# Nanobody designs against phosphoribosyl-ATP pyrophosphatase

Target, phosphoribosyl-ATP pyrophosphatase from Bacillota: MEDVLTELYEVVTQRHENPQEGSYTCYLFDQGLDKILKKVGEESAETIIAAKNGIKEDTVGEISDLLFHLVVMMKNEGITPDDVKAELSKRHQKSGNLKKFHQVDKNT

Starting nanobody, numbered sequentially along the chain: DVQLQESGGGLVQAGGSLRLSCAASGSVSRMLMIGWWRQAPGKEREFVARIIDGTEIELADSVKGRFTISIDSAENTLALQMNRLKPEDTAVYYCFADLLRVYWGQGTQVTVSS

This is the structural model for those sequences.
């Protein structure tokens, strides 16, 4: 299993099950859903700002922060990486089928 | 791995001040949580202060109004300004940082004499 979403979920799960002093992840779970959601909103805004500033390294950092907080939210709500991947795979298959259908219509 | 090294500890009279510094090998501004814990002889480790996601500051009730925590991004250091020190502030002070794994410094001794 090499995808980042699953790897990060495993780390977050370990922090959830094995509380550790100084752990930000543990702090987030202790604070609860409203705090976690606030962080997702904040990191989303910071990602937008970083993208507008045009410094790649900063933007990569903010995207990474956003993804991390999304994974914490997922764990808190019982949503797994497989749930998200299944939905995205379903949409990809629909998009591919729709694109193929639209090509035929244009040529016809 | 992130390496953390504290400095600024020492002996100070009650009512005095000290400034602790923590140098990090990784970017302090990108750490998810960074701060200070302390441990007095024969006691459990005690939370002192932390900066959460670079912006939110929390201080233990016992140090509110006396201690200030800050990040110096240019120097890549975390600081703890300790004012109006009391003998009960005597402890080894540990810097900690979280970047998906929690890292701890080796500690610096602070001794507050009567």
């Amino acid at each position: 299993m090499e995808d980042v979403l699953t790897e990060l979920y495993e780390v977050v799960t370990q922090r959830h099950e094995n509380p550790q002093e100084g752990s930000y992840t543990c702090y987030l779970f202790d604070q609860g859903l409203d705090k976690i959601l606030k962080k997702v909103g904040e990191e989303s805004a910071e990602t937008i700002i970083a993208a507008k500033n045009g410094i790649k390294e900063d933007t990569v950092g903010e995207i990474s922060d956003l993804l991390f907080h999304l994974v914490v939210m997922m764990k808190n709500e019982g949503i797994t990486p497989d749930d998200v991947k299944a939905e995205l795979s379903k949409r990809h298959q629909k998009s591919g089928n729709l694109k193929k259908f639209h090509q035929v219509d244009k040529n016809t | 791995d992130v390496q953390l090294q504290e400095s600024g500890g020492g002996l100070v009279q009650a009512g005095g001040s000290l400034r602790l510094s923590c140098a990090a090998s990784g970017s302090v501004s990108r750490m998810l949580m960074i701060g200070w814990w302390r441990q007095a002889p024969g006691k459990e480790r005690e939370f002192v202060a932390r900066i959460i996601d670079g912006t939110e500051i929390e201080l233990a009730d016992s140090v509110k109004g006396r201690f200030t925590i800050s990040i110096d991004s240019a120097e890549n250091t975390l600081a703890l300004q300790m004012n109006r020190l009391k003998p009960e502030d005597t402890a080894v002070y540990y810097c900690f940082a979280d970047l998906l794994r929690v890292y701890w410094g080796q500690g610096t001794q602070v001794t507050v004499s009567s």

All structures, and all judgments of whether a substitution strengthened, weakened or preserved binding, were computed rather than measured.

Design 1. After D98E, the predicted affinity for the target was lower. In the binder's CDR3, D98 had rested against target S23 and Y24 and hydrogen-bonded to the Y24 backbone. The variant could not be placed reliably on the target. Glutamate keeps the charge but is one carbon longer, which may have spoiled that bond's geometry.

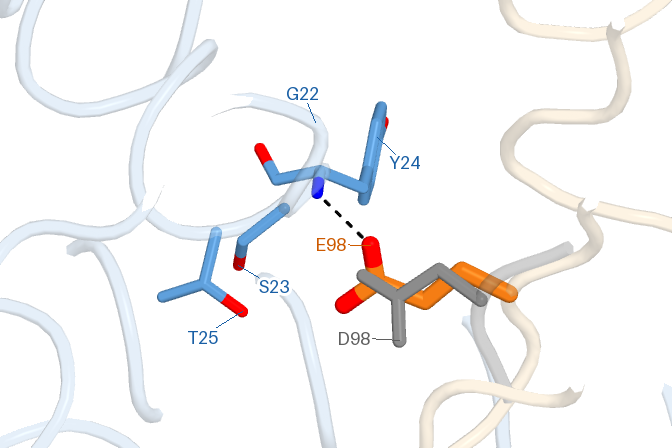
D98E beside target G22, S23, Y24 and T25, with the old side chain gray, the new one orange and target residues blue. In every panel, a dashed line is a polar contact in that particular model; the discussion ignores those that don't recur across predictions.

Design 2. G54A and V102T together brought a predicted gain in complex formation. Binder position 54, in CDR2, had no lasting contact before or after. In CDR3, V102 had touched target Q20, G22 and S23, whereas T102 touched only G22. A hydroxyl may suit this polar loop, but neither substitution was tested alone. Both entered the baseline.

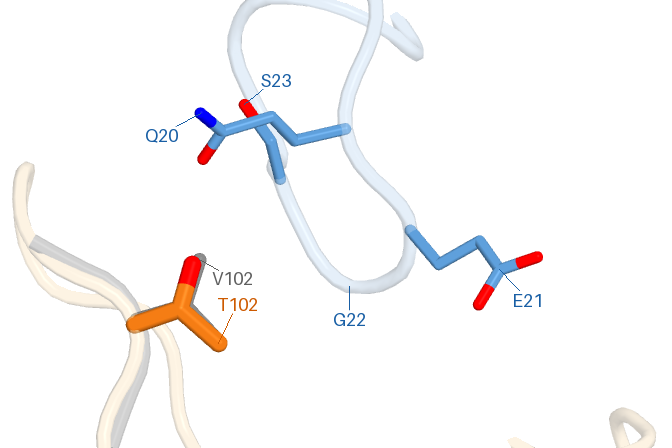
V102T beside target Q20, E21, G22 and S23.

Design 3. According to the prediction, E56M made the binder no better or worse at holding the target. In CDR2, E56 had formed a salt bridge with target K35 and a hydrogen bond with Y27; methionine simply lay against Y27. Elsewhere, binder T102 left target G22, while salt bridges appeared from binder R30 to target E62 and D65 and from binder D98 to target R15. Gains and losses may have balanced, and the baseline kept E56.

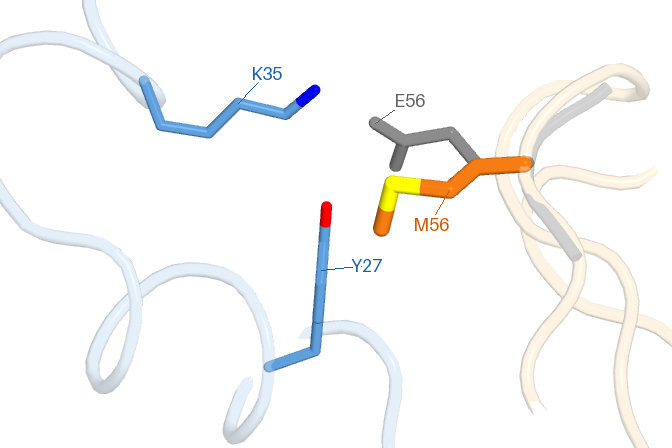
E56M with target Y27 and K35.

Design 4. The D98Y variant was expected to lose much of its affinity, and no dependable binding pose emerged. A bulky, neutral ring probably could not fit where aspartate had met target S23 and the Y24 backbone.

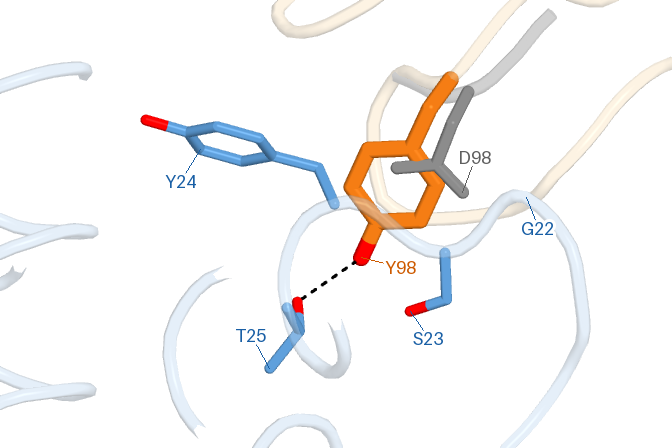
D98Y near target G22, S23, Y24 and T25.

Design 5. After D98R, the computed affinity was far lower, with the binder's placement uncertain. Arginine is long and donates hydrogen bonds, making it an unlikely stand-in for a short acceptor beside the backbone of target Y24.

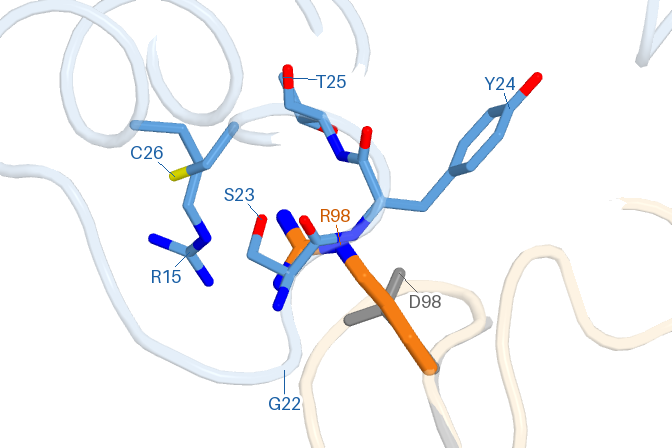
D98R, laid onto the earlier design's pose, with target R15, G22, S23, Y24, T25 and C26.

Design 6. D98E, now on the baseline carrying A54 and T102, gave a predicted loss in complex formation. As in design 1, the pose was unresolved, suggesting that negative charge alone did not replace aspartate's fit against target S23 and Y24.

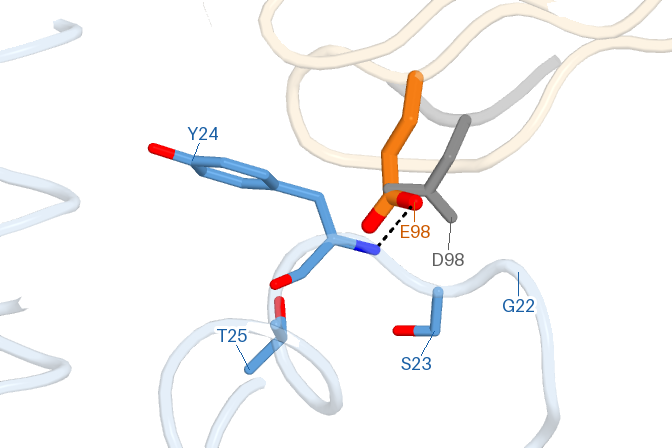
D98E next to target G22, S23, Y24 and T25.

Design 7. In the prediction, I52L with T102V made the binder worse at holding the target. In CDR2, leucine met target Y24 and Y27 just as isoleucine had, and the restored V102 touched target S23 as well as G22. Binder D53, E58 and D98 added contacts with target K39, Y27 and R15, respectively. The contacts did not explain the decline, and the two substitutions could not be separated.

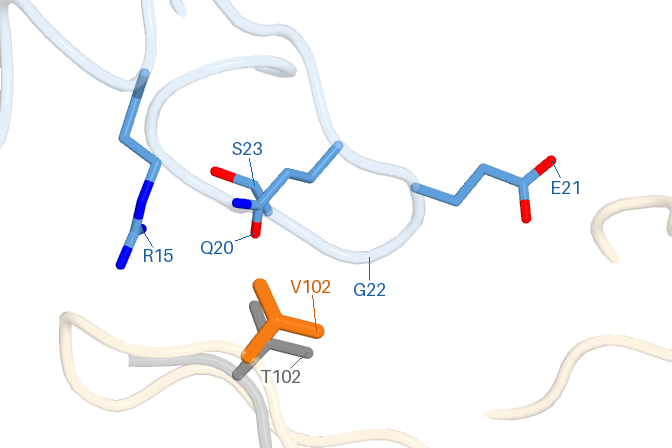
T102V with target R15, Q20, E21, G22 and S23.

Design 8. The D98L variant was predicted to lose a great deal of affinity and had no trustworthy pose. Leucine branches like aspartate, but its side chain cannot hydrogen-bond to the backbone of target Y24. Taken together, the replacements at binder position 98 suggested that both short reach and polarity mattered.

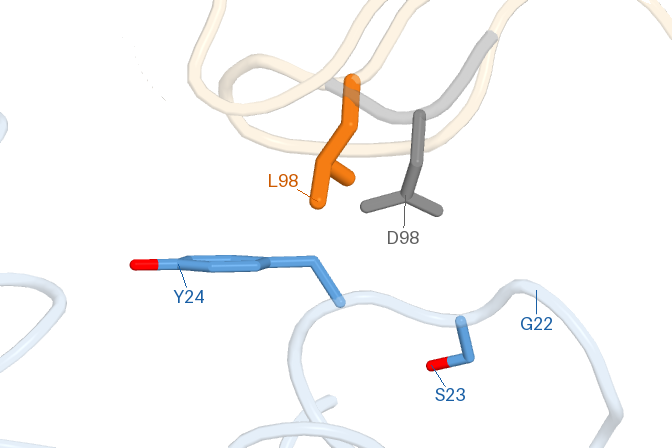
D98L beside target G22, S23 and Y24.

Design 9. After M33T and I52Y, the modelled affinity was lower. M33, in the binder's CDR1, had lain along target G22, S23 and Y24, and binder I52 against target Y24 and Y27. The variant's position on the target was too uncertain to assign contacts. Threonine may have been too short, tyrosine too large, or both.

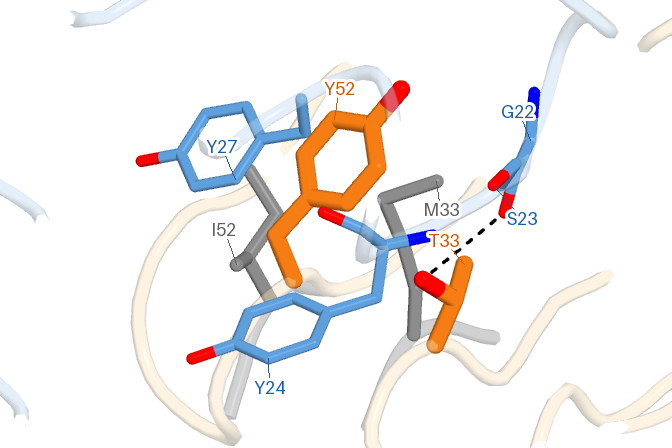
M33T and I52Y with target G22, S23, Y24 and Y27.

Design 10. For F96I, the predicted consequence for complex formation was a large gain. Both side chains at this CDR3 position touched target G22, so the contact changes lay elsewhere. Binder framework residue W37 gained a hydrogen bond to target E21 and contact with G22, and binder E58 hydrogen-bonded to target Y27, while binder M33 left target S23. The smaller isoleucine may have let the target loop settle closer to the framework. I96 joined the baseline.

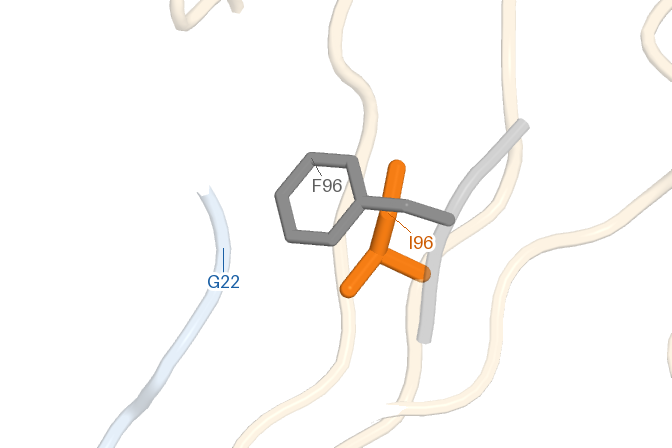
F96I next to target G22.

Design 11. According to the prediction, R30N weakened the binder's hold on the target. R30, in CDR1, had only grazed target G61 and E62, and asparagine kept no consistent contact. This stretch of the target is acidic, so even a loosely placed positive charge may have helped.

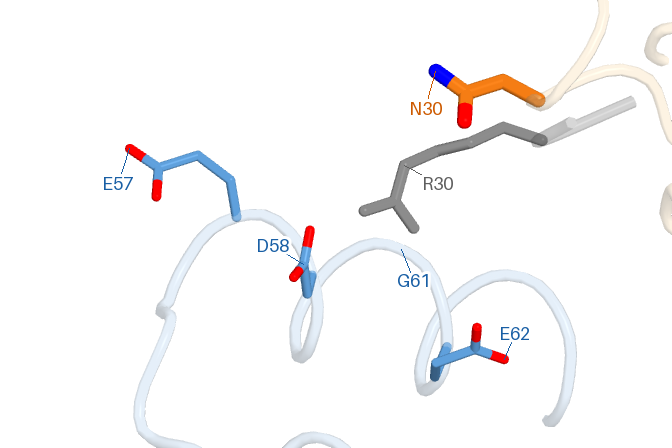
R30N with target E57, D58, G61 and E62.

Design 12. The R30Q variant was expected to lose affinity. Although longer than asparagine, glutamine also failed to maintain arginine's light contact with target G61 and E62. Both results were consistent with a need for arginine's charge, its reach, or both.

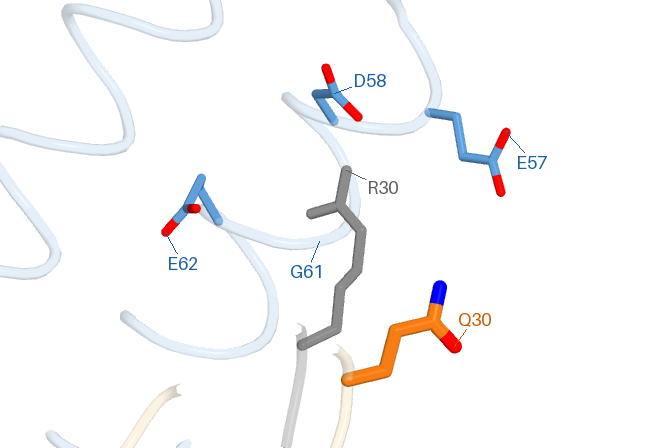
R30Q with target E57, D58, G61 and E62.

Design 13. After L100M, the predicted affinity was higher. In the binder's CDR3, leucine had sat against target L8 and F68; methionine kept F68 and exchanged L8 for S64. Its flexible, unbranched side chain may have followed this helical surface more closely while remaining hydrophobic. M100 was carried into the baseline.

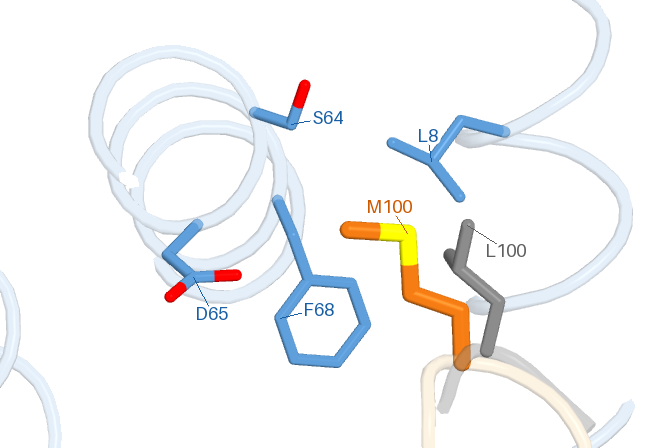
L100M with target L8, S64, D65 and F68.

Design 14. I52V and L99R together produced a computed loss in complex formation. The shorter valine kept target Y27 but no longer reached Y24, and binder M33 picked up target G22 and Y27. In CDR3, where L99 had had no regular partner, R99 formed a salt bridge with target D65. Meanwhile, binder R30 lost its own bridge to D65, along with its packing and backbone hydrogen bond at target G61. Thinner packing or competition between the arginines could each have been responsible.

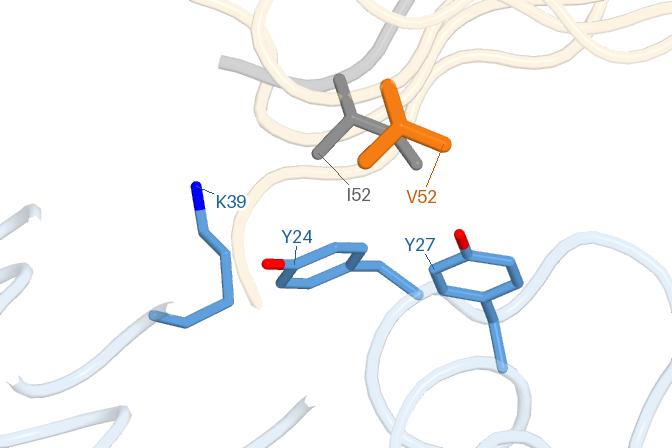
I52V with target Y24, Y27 and K39.

Design 15. In the model, L32M left the binder worse at holding the target. L32, in CDR1, had nestled against target Y24, D65 and F68, and methionine retained only the aromatic partners. Binder M33 and D98 gained contacts with target G22 and S23, respectively, but these apparently did not compensate. Leucine's branched shape may have filled the site better.

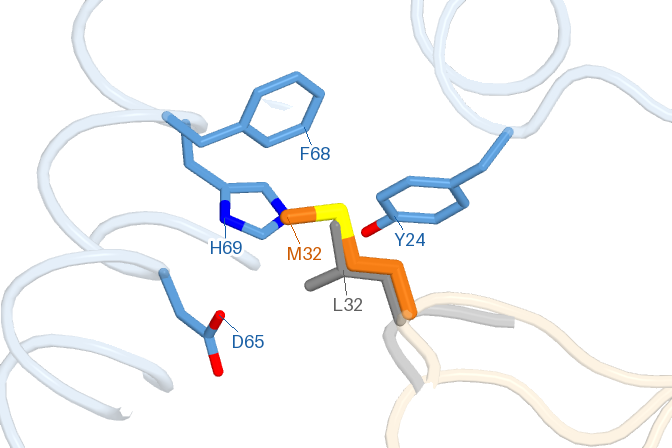
L32M among target Y24, D65, F68 and H69.

Design 16. The variant with L32F and L99R was predicted to lose affinity. Phenylalanine kept leucine's partners and added target H69, while R99, like L99, found no stable contact. Binder M33 and D98 again gained target G22 and S23, but binder R30 lost its packing and hydrogen bond at target G61. The larger ring or the added charge may have displaced R30; the pair did not show which.

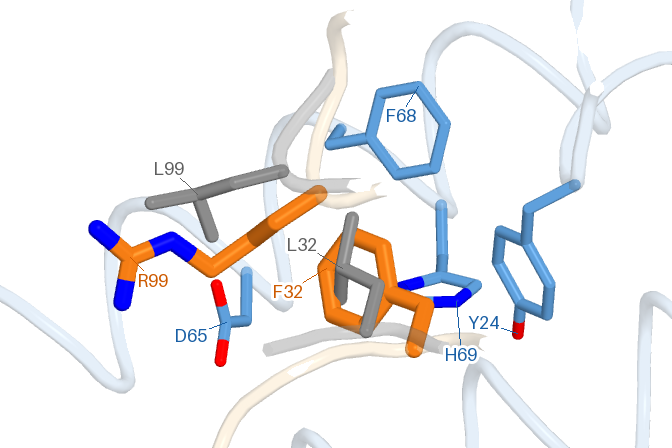
L32F and L99R with target Y24, D65, F68 and H69.

Design 13 was the best overall. It carried G54A, F96I, L100M and V102T, had a confidently modelled interface, and was predicted to bind far better than the start.

Final nanobody: DVQLQESGGGLVQAGGSLRLSCAASGSVSRMLMIGWWRQAPGKEREFVARIIDATEIELADSVKGRFTISIDSAENTLALQMNRLKPEDTAVYYCIADLMRTYWGQGTQVTVSS

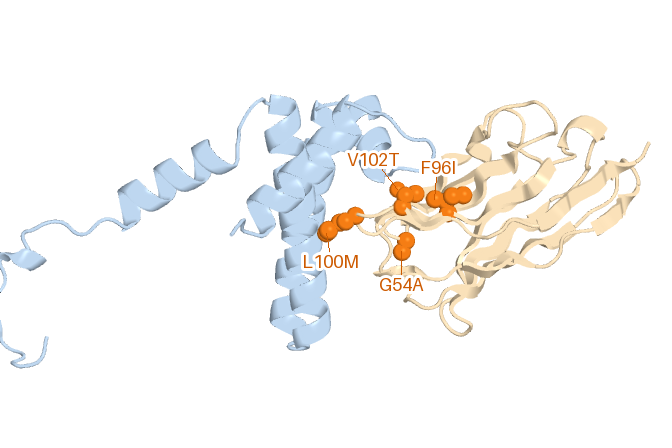
The final complex, with the target pale blue, the binder pale orange and side chains that differ from the start as orange spheres.

The predictions favored a binder built around target Y24 and the loop just before it. Binder position 98 needed aspartate, a short acceptor for the Y24 backbone; longer, aromatic, basic and nonpolar replacements all fared worse. Against the target's E21–G22 loop, isoleucine was strongly preferred to phenylalanine at binder position 96, with framework W37 and W104 packing alongside. Binder T102 also touched this loop, although its benefit was never separated from that of A54.

On the target's aromatic surface of Y24, Y27 and F68, the predictions favored medium-sized hydrophobic side chains: binder L32, M33, I52 and M100. Methionine helped at 100 but hurt at 32, so shape appeared to matter as well as hydrophobicity. The evidence for keeping M33 and I52 came only from paired substitutions.

Among the polar contacts, arginine was favored at binder position 30, facing target G61, E62 and D65. Binder E58 hydrogen-bonded to target Y27, and binder D53 and E56 paired with target K39 and K35, though E56 could be exchanged for methionine without predicted cost. The changes to avoid were replacing D98, putting a neutral amide at 30 and, less certainly, adding arginine at 99 or an aromatic ring at 32 or 52.